# Designing a minibinder against a Liquorilactobacillus YigZ family protein

The target is a YigZ family protein from Liquorilactobacillus, possibly a single domain of it: MINSYLTIKKAGHSEISIKKSVFICSIARTKNEDEARTFIAKTKAVYPKANHNCFAYVIGEHNEIQRESDNGEPSGTAGVPILEVLKKNDLKDVTAVVTRFFGGIKLGTGGLIRAYTQSTVSTITAIGIVKCVLQKIIYLEVSYSQHNRLKIFLEQNNITLIKADFAAVVTLQVSVASTETIAFKESVIDFLNARVTFKEGPERYVEVDYD

The starting design is a 94-residue minibinder: SFSEEEEEALIAEAFALLSYAMDIVDAISERRRRRHRNERDRDRSFRDRRRRFLALVGLFDEFTDALEAGDGLEAFEQFLQDVARAMRRFRHSQ

A model of the two together, with the target as the first chain:
Amino acid sequence: MINSYLTIKKAGHSEISIKKSVFICSIARTKNEDEARTFIAKTKAVYPKANHNCFAYVIGEHNEIQRESDNGEPSGTAGVPILEVLKKNDLKDVTAVVTRFFGGIKLGTGGLIRAYTQSTVSTITAIGIVKCVLQKIIYLEVSYSQHNRLKIFLEQNNITLIKADFAAVVTLQVSVASTETIAFKESVIDFLNARVTFKEGPERYVEVDYD
Amino acid sequence: SFSEEEEEALIAEAFALLSYAMDIVDAISERRRRRHRNERDRDRSFRDRRRRFLALVGLFDEFTDALEAGDGLEAFEQFLQDVARAMRRFRHSQ
Repeated sequence: MINSYLTIKKAGHSEISIKKSVFICSIARTKNEDEARTFIAKTKAVYPKANHNCFAYVIGEHNEIQRESDNGEPSGTAGVPILEVLKKNDLKDVTAVVTRFFGGIKLGTGGLIRAYTQSTVSTITAIGIVKCVLQKIIYLEVSYSQHNRLKIFLEQNNITLIKADFAAVVTLQVSVASTETIAFKESVIDFLNARVTFKEGPERYVEVDYD
Repeated sequence: SFSEEEEEALIAEAFALLSYAMDIVDAISERRRRRHRNERDRDRSFRDRRRRFLALVGLFDEFTDALEAGDGLEAFEQFLQDVARAMRRFRHSQ
């Protein structure tokens, strides 16, 4: 699992017009090709009278799955521009579909490349990008006499406290960036004079604002 | 003046050049990322990369506007100069 990656903030769409053609970019997070194909199919169903539904997606920790389609536009004029926008914004697990309604004025190759690029860029800009950070759950077992000091320490160090359990010992459940777990544990050991027991929980991605 | 086919080929080459310019900048940034291991430096690198891409897209837009206005050779020359200038700026900002 990678420590962090970028993706779109949420699913959404936006519209632009160029020479009376309307371009609607619909974008969503897709974790695998089945989700991408489902999203593409849904978007095509929303716009059954569209002249073209071009798409691109990037999937996988290393963008190892990349696909694009011109969907009846001239070769290289739609899918490639969409894909380049996704890649150059370093997005992961994203599918973009750009739907075109022909407005009666021809766009040459350059006009199409420009339109599909701008439609995708404007939609990503409007929706926003988030950073997903891999965080690990850590359980801190301490005595009742130590737990208030530990809570204050956690607050002062901006550590997310998920919950506290009061049983034979006090157990504080925290979430820490996976790259910072060793340093975090060392700082807690130093603060509590080693009067703490650690248990590790699962890892998961937490979204943080990126803009 | 260029024929329609010649204009289309030139636009395709200009877009390919933009992609190539970004690949070069990415290669330089990749070497820098390996030396900077904290998240703050990584975040700044990602935001700088996106900003540079949007700048190059803007130059492409200007080129296609100038080409449509009939400034064929001059438009392409200006695009090449602008990309070269942008790449020099990107290199110095790293």

The site centers on two helical stretches of the target, one bearing P81, E84, V85 and K88, the other T109, I113, R114 and V121. Around them lie K19, the S75 loop, D90, strand residues S4, L6 and K131, and the tail residues Y210 and D211. The binder engages this surface with helices 1 and 2.

All structures and binding changes here come from a computer model assessing predicted interfaces, and none is measured. Each round alters the incumbent, the best design so far.

## Helix 1 and the T109 region

What does A12R do in the binder's helix 1? It is predicted to be advantageous. Alanine has no steady contact, whereas arginine packs against the target's T109 and hydrogen-bonds to the S75 backbone. Its reach probably outweighs the loss of a bond between binder D61 and target Q118. A12R is carried forward.

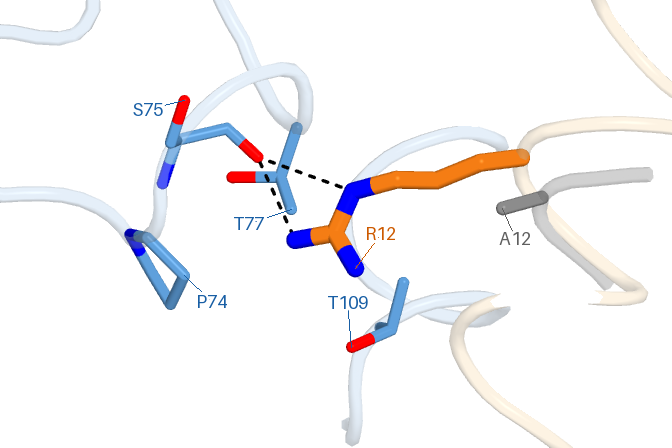
A12R near P74, S75, T77 and T109, with the old side chain gray, the new one orange and target residues blue. The close-ups each come from a single predicted structure, whose polar contacts are dashed; a bond that most other predictions lack is treated as absent in the text.

How does E8K+L54K fare, with a lysine on each helix? The pair is predicted to be harmful. K8 still rests on the target's T109 but lacks glutamate's hydrogen bond to it, and K54 gives up leucine's contact with V121. Binder R12 also loses its bond to S75. Neither change can be blamed separately, and both are dropped.

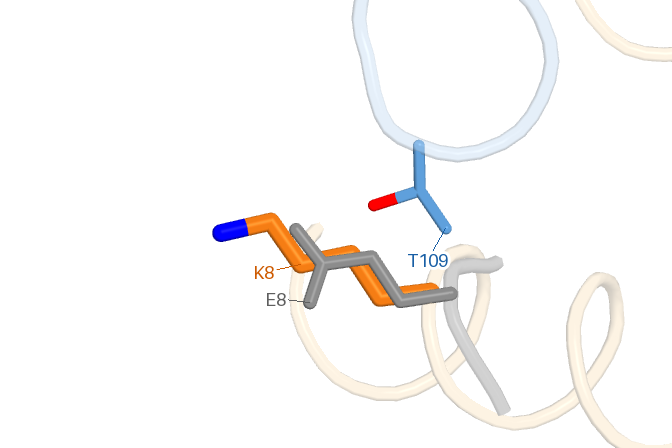
E8K beside the target's T109.

## Helix 2 and the target's strands

What happens with E39R, a charge reversal in helix 2? It is predicted to be tolerated, with no gain. Glutamate's salt bridge to the target's K131 disappears, and arginine only grazes K131 and E180. That bridge appears dispensable, but the incumbent stands.

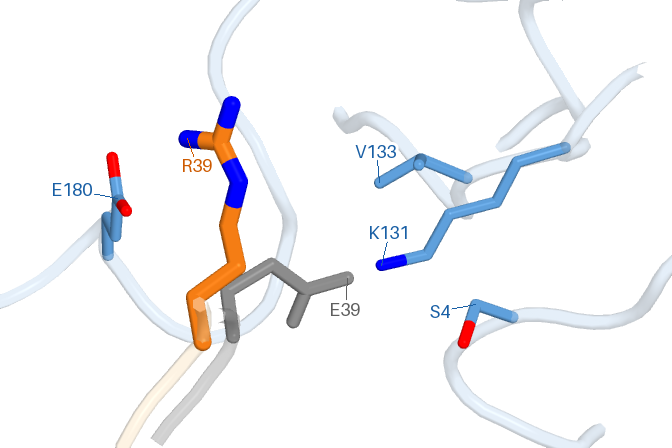
E39R with the target's S4, K131, V133 and E180.

And E39D, which keeps the charge on a shorter side chain? The prediction is that it is harmless. Aspartate also misses the K131 bridge and sits near the target's like-charged E180, again suggesting that little depends on this position. E39 stays.

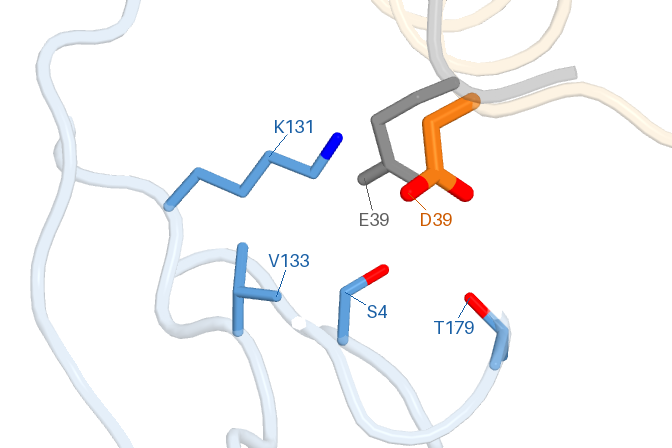
E39D among target residues S4, K131, V133 and T179.

## The target's central helices

What comes of M22D+F53E, which adds an acid to each helix? It is predicted to be severely damaging. Binder M22 lies against the target's K88, and F53 against V85 and K88, but after the changes the model cannot place the binder reliably. Burying charge against these nonpolar surfaces may be costly, though the two effects cannot be separated. The pair is discarded.

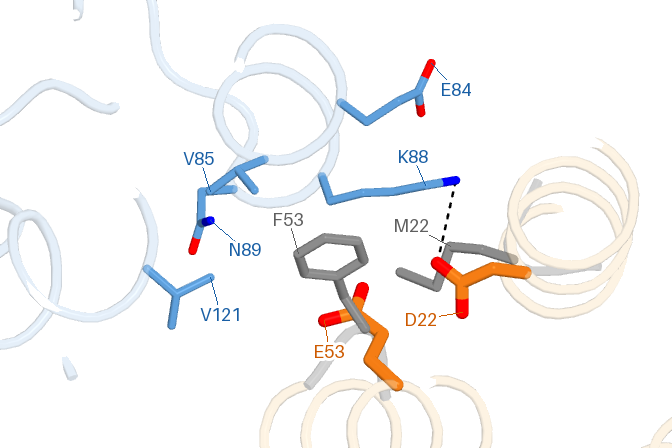
M22D+F53E with the target's E84, V85, K88, N89 and V121.

How does E8W play out in helix 1? It is predicted to be very harmful, and is rejected. Tryptophan spreads over the target's T77, T109 and I113 but forms no hydrogen bond to T109. Binder R12 loses S75, I11 leaves T109 and R50 stops packing on N89, despite new bonds from R42 to S4 and D61 to Q118. The large ring seems to unsettle its neighbors.

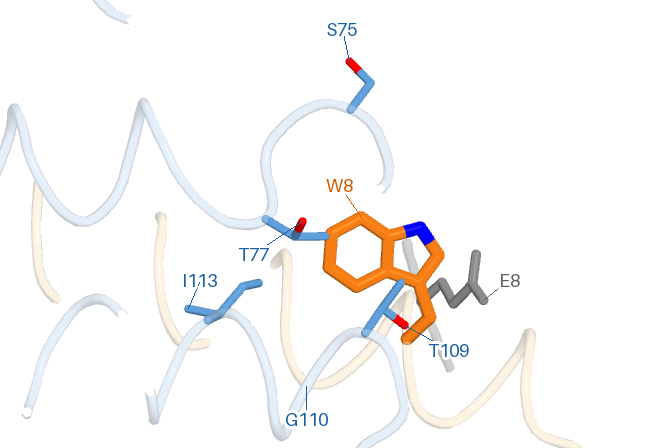
E8W against the target's S75, T77, T109, G110 and I113.

What about F15N, farther along that helix? The model predicts it to be highly damaging. Phenylalanine covers the target's P81, E84 and I113, while asparagine only brushes I113. The binder's R12–S75, S19–E84 and D23–K88 links also go, although D26 picks up K88. A small polar group probably leaves this greasy patch unfilled, so F15 remains.

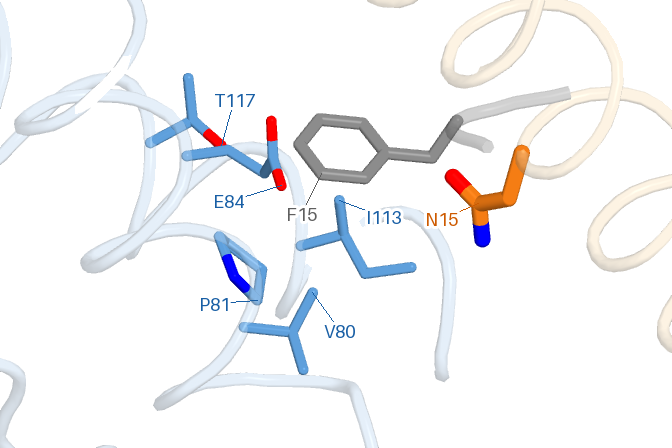
F15N with target residues V80, P81, E84, I113 and T117.

## The surface around S4 and D90

What does F46R bring to helix 2? It is predicted to be helpful. Phenylalanine lies on the target's L6, D90 and Y210. Arginine keeps L6, forms a salt bridge with D90 and hydrogen-bonds to both the backbone and side chain of S4. These polar links apparently outweigh losing Y210 and approaching the positive K131. F46R joins the incumbent.

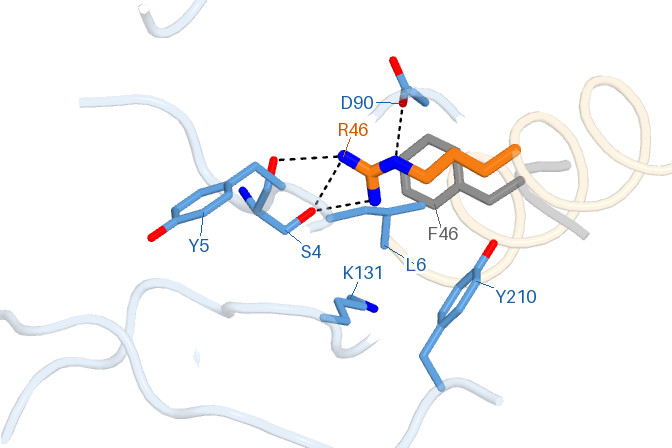
F46R amid the target's S4, Y5, L6, D90, K131 and Y210.

## Along helix 2 and its neighbor

Does D61S make a difference? It is predicted to be tolerated, leaving the design about level. Aspartate packs on the target's R114 and forms a salt bridge with it, whereas serine hardly reaches it. Binder D65 also pairs with R114, which may cushion the loss. D61 is retained.

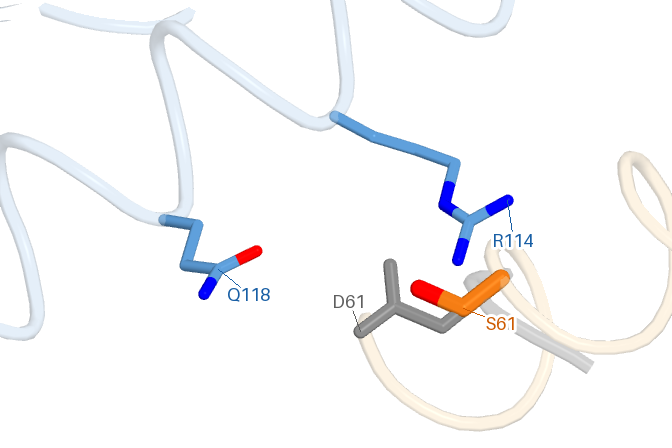
D61S near the target's R114 and Q118.

What follows from D23E+F53L, one change on each helix? The prediction is strongly damaging. Binder D23 forms a salt bridge with the target's K88, and F53 covers V85 and K88, yet the variant has no dependable binding arrangement. As with M22D+F53E, the ring at 53 is gone, which hints that it matters, but a second change again clouds the cause. Neither is kept.

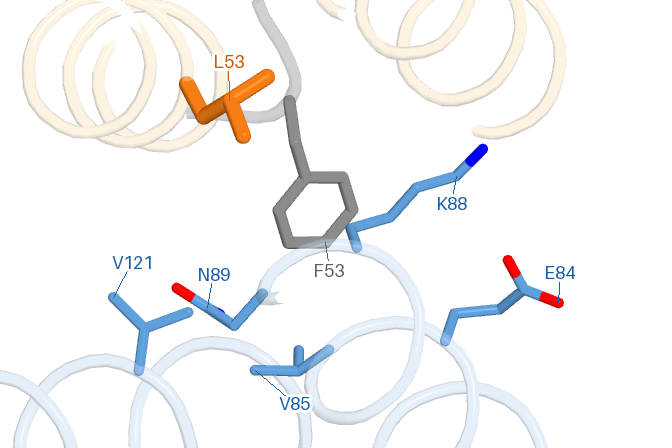
The F53L change with the target's E84, V85, K88, N89 and V121.

How does the isomer swap L54I fare? It is predicted to be harmless, though no better. Isoleucine does not sustain leucine's contact with the target's V121. This suggests that losing that contact does not by itself explain the E8K+L54K result. L54 stays.

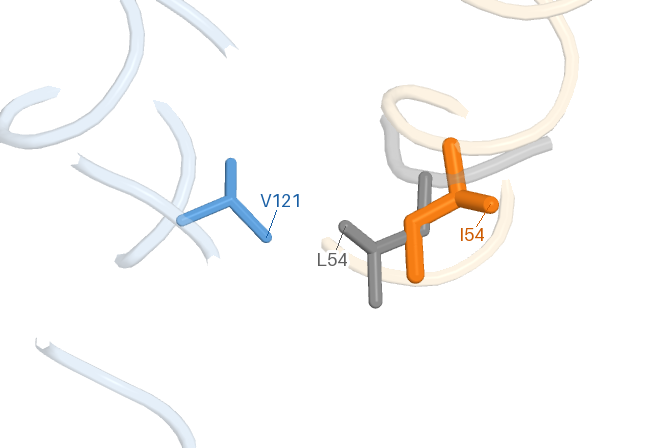
L54I opposite the target's V121.

What does E68L do at the far end of helix 2? It is predicted to be harmful. Glutamate forms a salt bridge with the target's K19, while leucine finds no lasting partner. This charge pair seems useful despite its outlying position, and the incumbent keeps it.

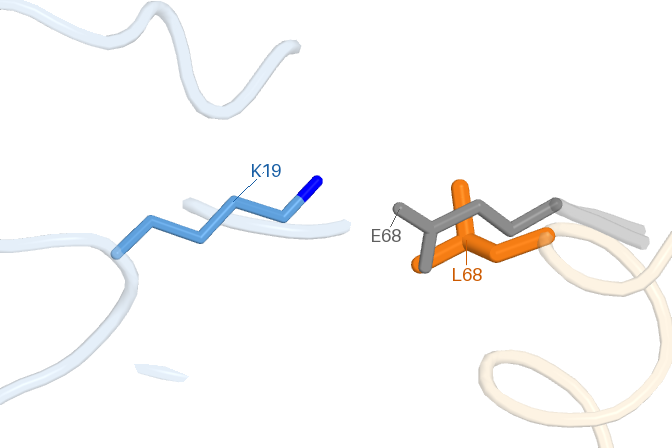
E68L next to the target's K19.

And R50I, in the middle of that helix? This change is predicted to be damaging and is set aside. Arginine lies along the target's N89 and I129 and pairs with D211. Isoleucine instead meets K88, N89 and V121, and the binder shifts, with E8 leaving T109 and I11 leaving G110. The long, charged side chain may help hold both helices in register.

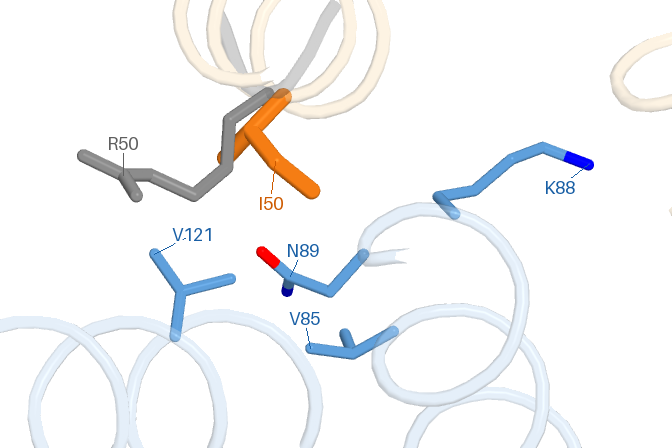
R50I with the target's V85, K88, N89 and V121, the old binder overlaid on the new pose.

## Around K88, D90 and R114

What results from M22S+F53Y, which puts a hydroxyl on each helix? Together they are predicted to be advantageous. S22 hydrogen-bonds to the target's K88, where methionine only packed, and Y53 keeps V85 and K88 while adding E84. Binder D26 gains a salt bridge to K88, although F15 and S19 lose E84 and D23 comes close to its like charge.

Keeping a ring while surrounding the lysine with polar partners may explain the gain, but neither change can be credited alone. Both are carried forward.

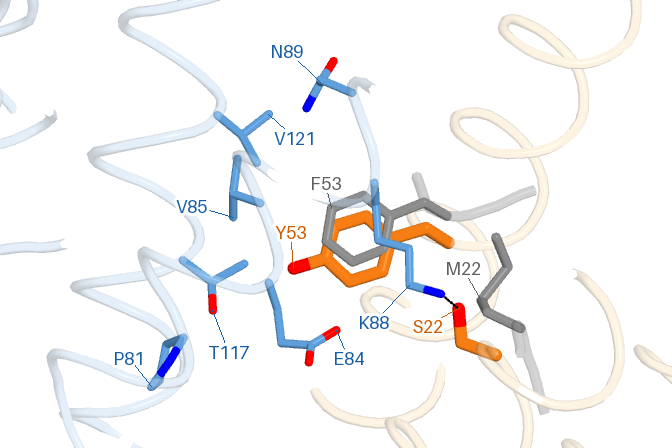
M22S+F53Y with target residues P81, E84, V85, K88, N89, T117 and V121.

How does R46Q fare in helix 2? It is predicted to be very harmful. Glutamine still touches the target's L6 and hydrogen-bonds to D90, but arginine's bonds to S4 vanish. Phenylalanine lacks them too, so arginine's reach and charge probably suit this spot better than either bulk or polarity alone. R46 remains.

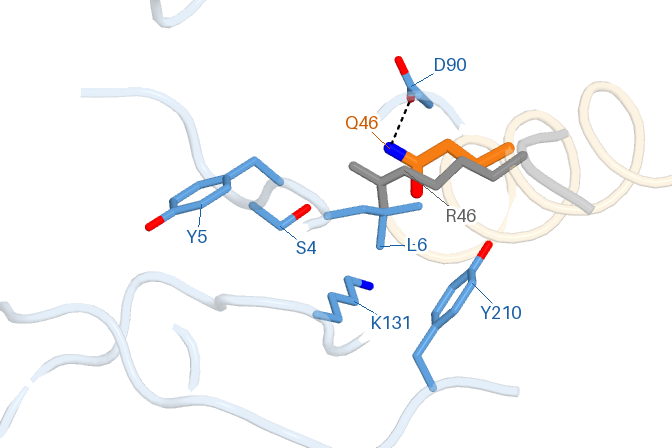
R46Q with the target's S4, Y5, L6, D90, K131 and Y210.

What about D61H? The model predicts it to be tolerated, without benefit. Histidine stays against the target's R114 but drops the salt bridge. As with serine, losing the acid seems to cost little, and the incumbent is unchanged.

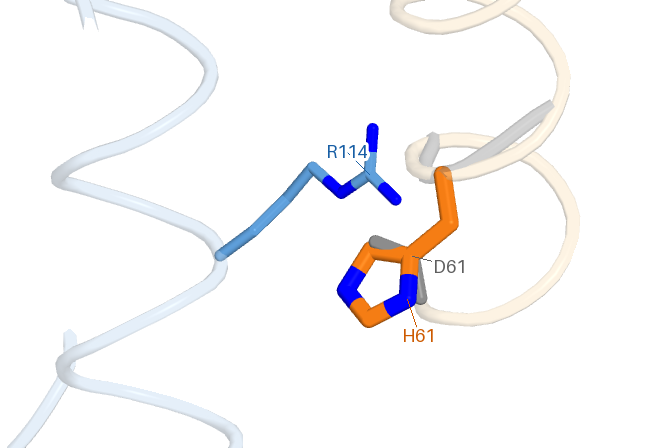
D61H beside the target's R114.

What does reversing a helix 2 charge with R49E do? It is predicted to be harmless. Arginine packs on the target's K88 and D90 and forms a salt bridge with D90, while glutamate only skims K88, and binder Y53 loses E84. The contacts do not explain why so little changes. R49 stays.

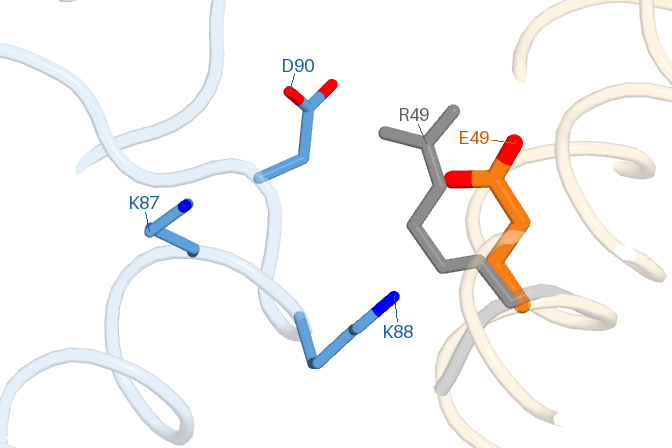
R49E near the target's K87, K88 and D90.

## What the target wants from a binder

The best design carries A12R+M22S+F46R+F53Y and is predicted to bind far better than the start, with a confidently modelled interface: SFSEEEEEALIREAFALLSYASDIVDAISERRRRRHRNERDRDRSRRDRRRRYLALVGLFDEFTDALEAGDGLEAFEQFLQDVARAMRRFRHSQ

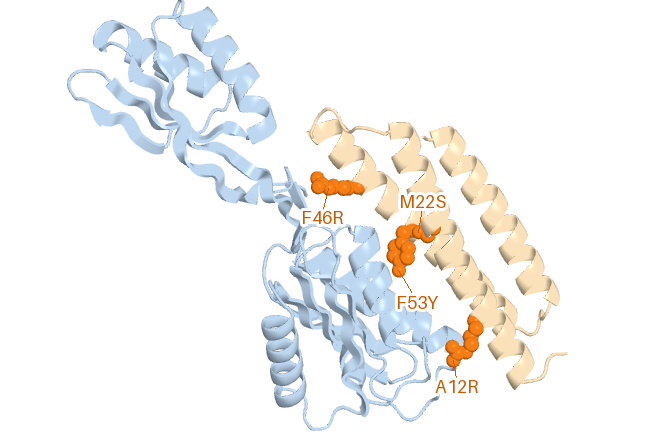
The final complex, with the target pale blue, the binder pale orange and side chains that differ from the start as orange spheres.

On binder helix 1, the predictions favor arginine at 12, reaching the target's S75 backbone, and phenylalanine at 15, covering V80, P81 and I113. On helix 2, they favor arginine at 46 for S4 and D90, arginine at 50 beside N89, and glutamate at 68 for K19.

Around the target's V85 and K88, they favor tyrosine at 53 together with serine at 22, with binder D23 and D26 supplying salt bridges. The need for a ring at 53 remains an inference, since that position never changes alone.

Salt bridges are not equally valuable: those from binder positions 39, 49 and 61 can each be lost with little predicted effect, and 54 accepts isoleucine. The predictions argue against tryptophan at 8, asparagine at 15, glutamine at 46, and aliphatic replacements at 50 and 68. They also disfavor the combinations E8K+L54K, M22D+F53E and D23E+F53L.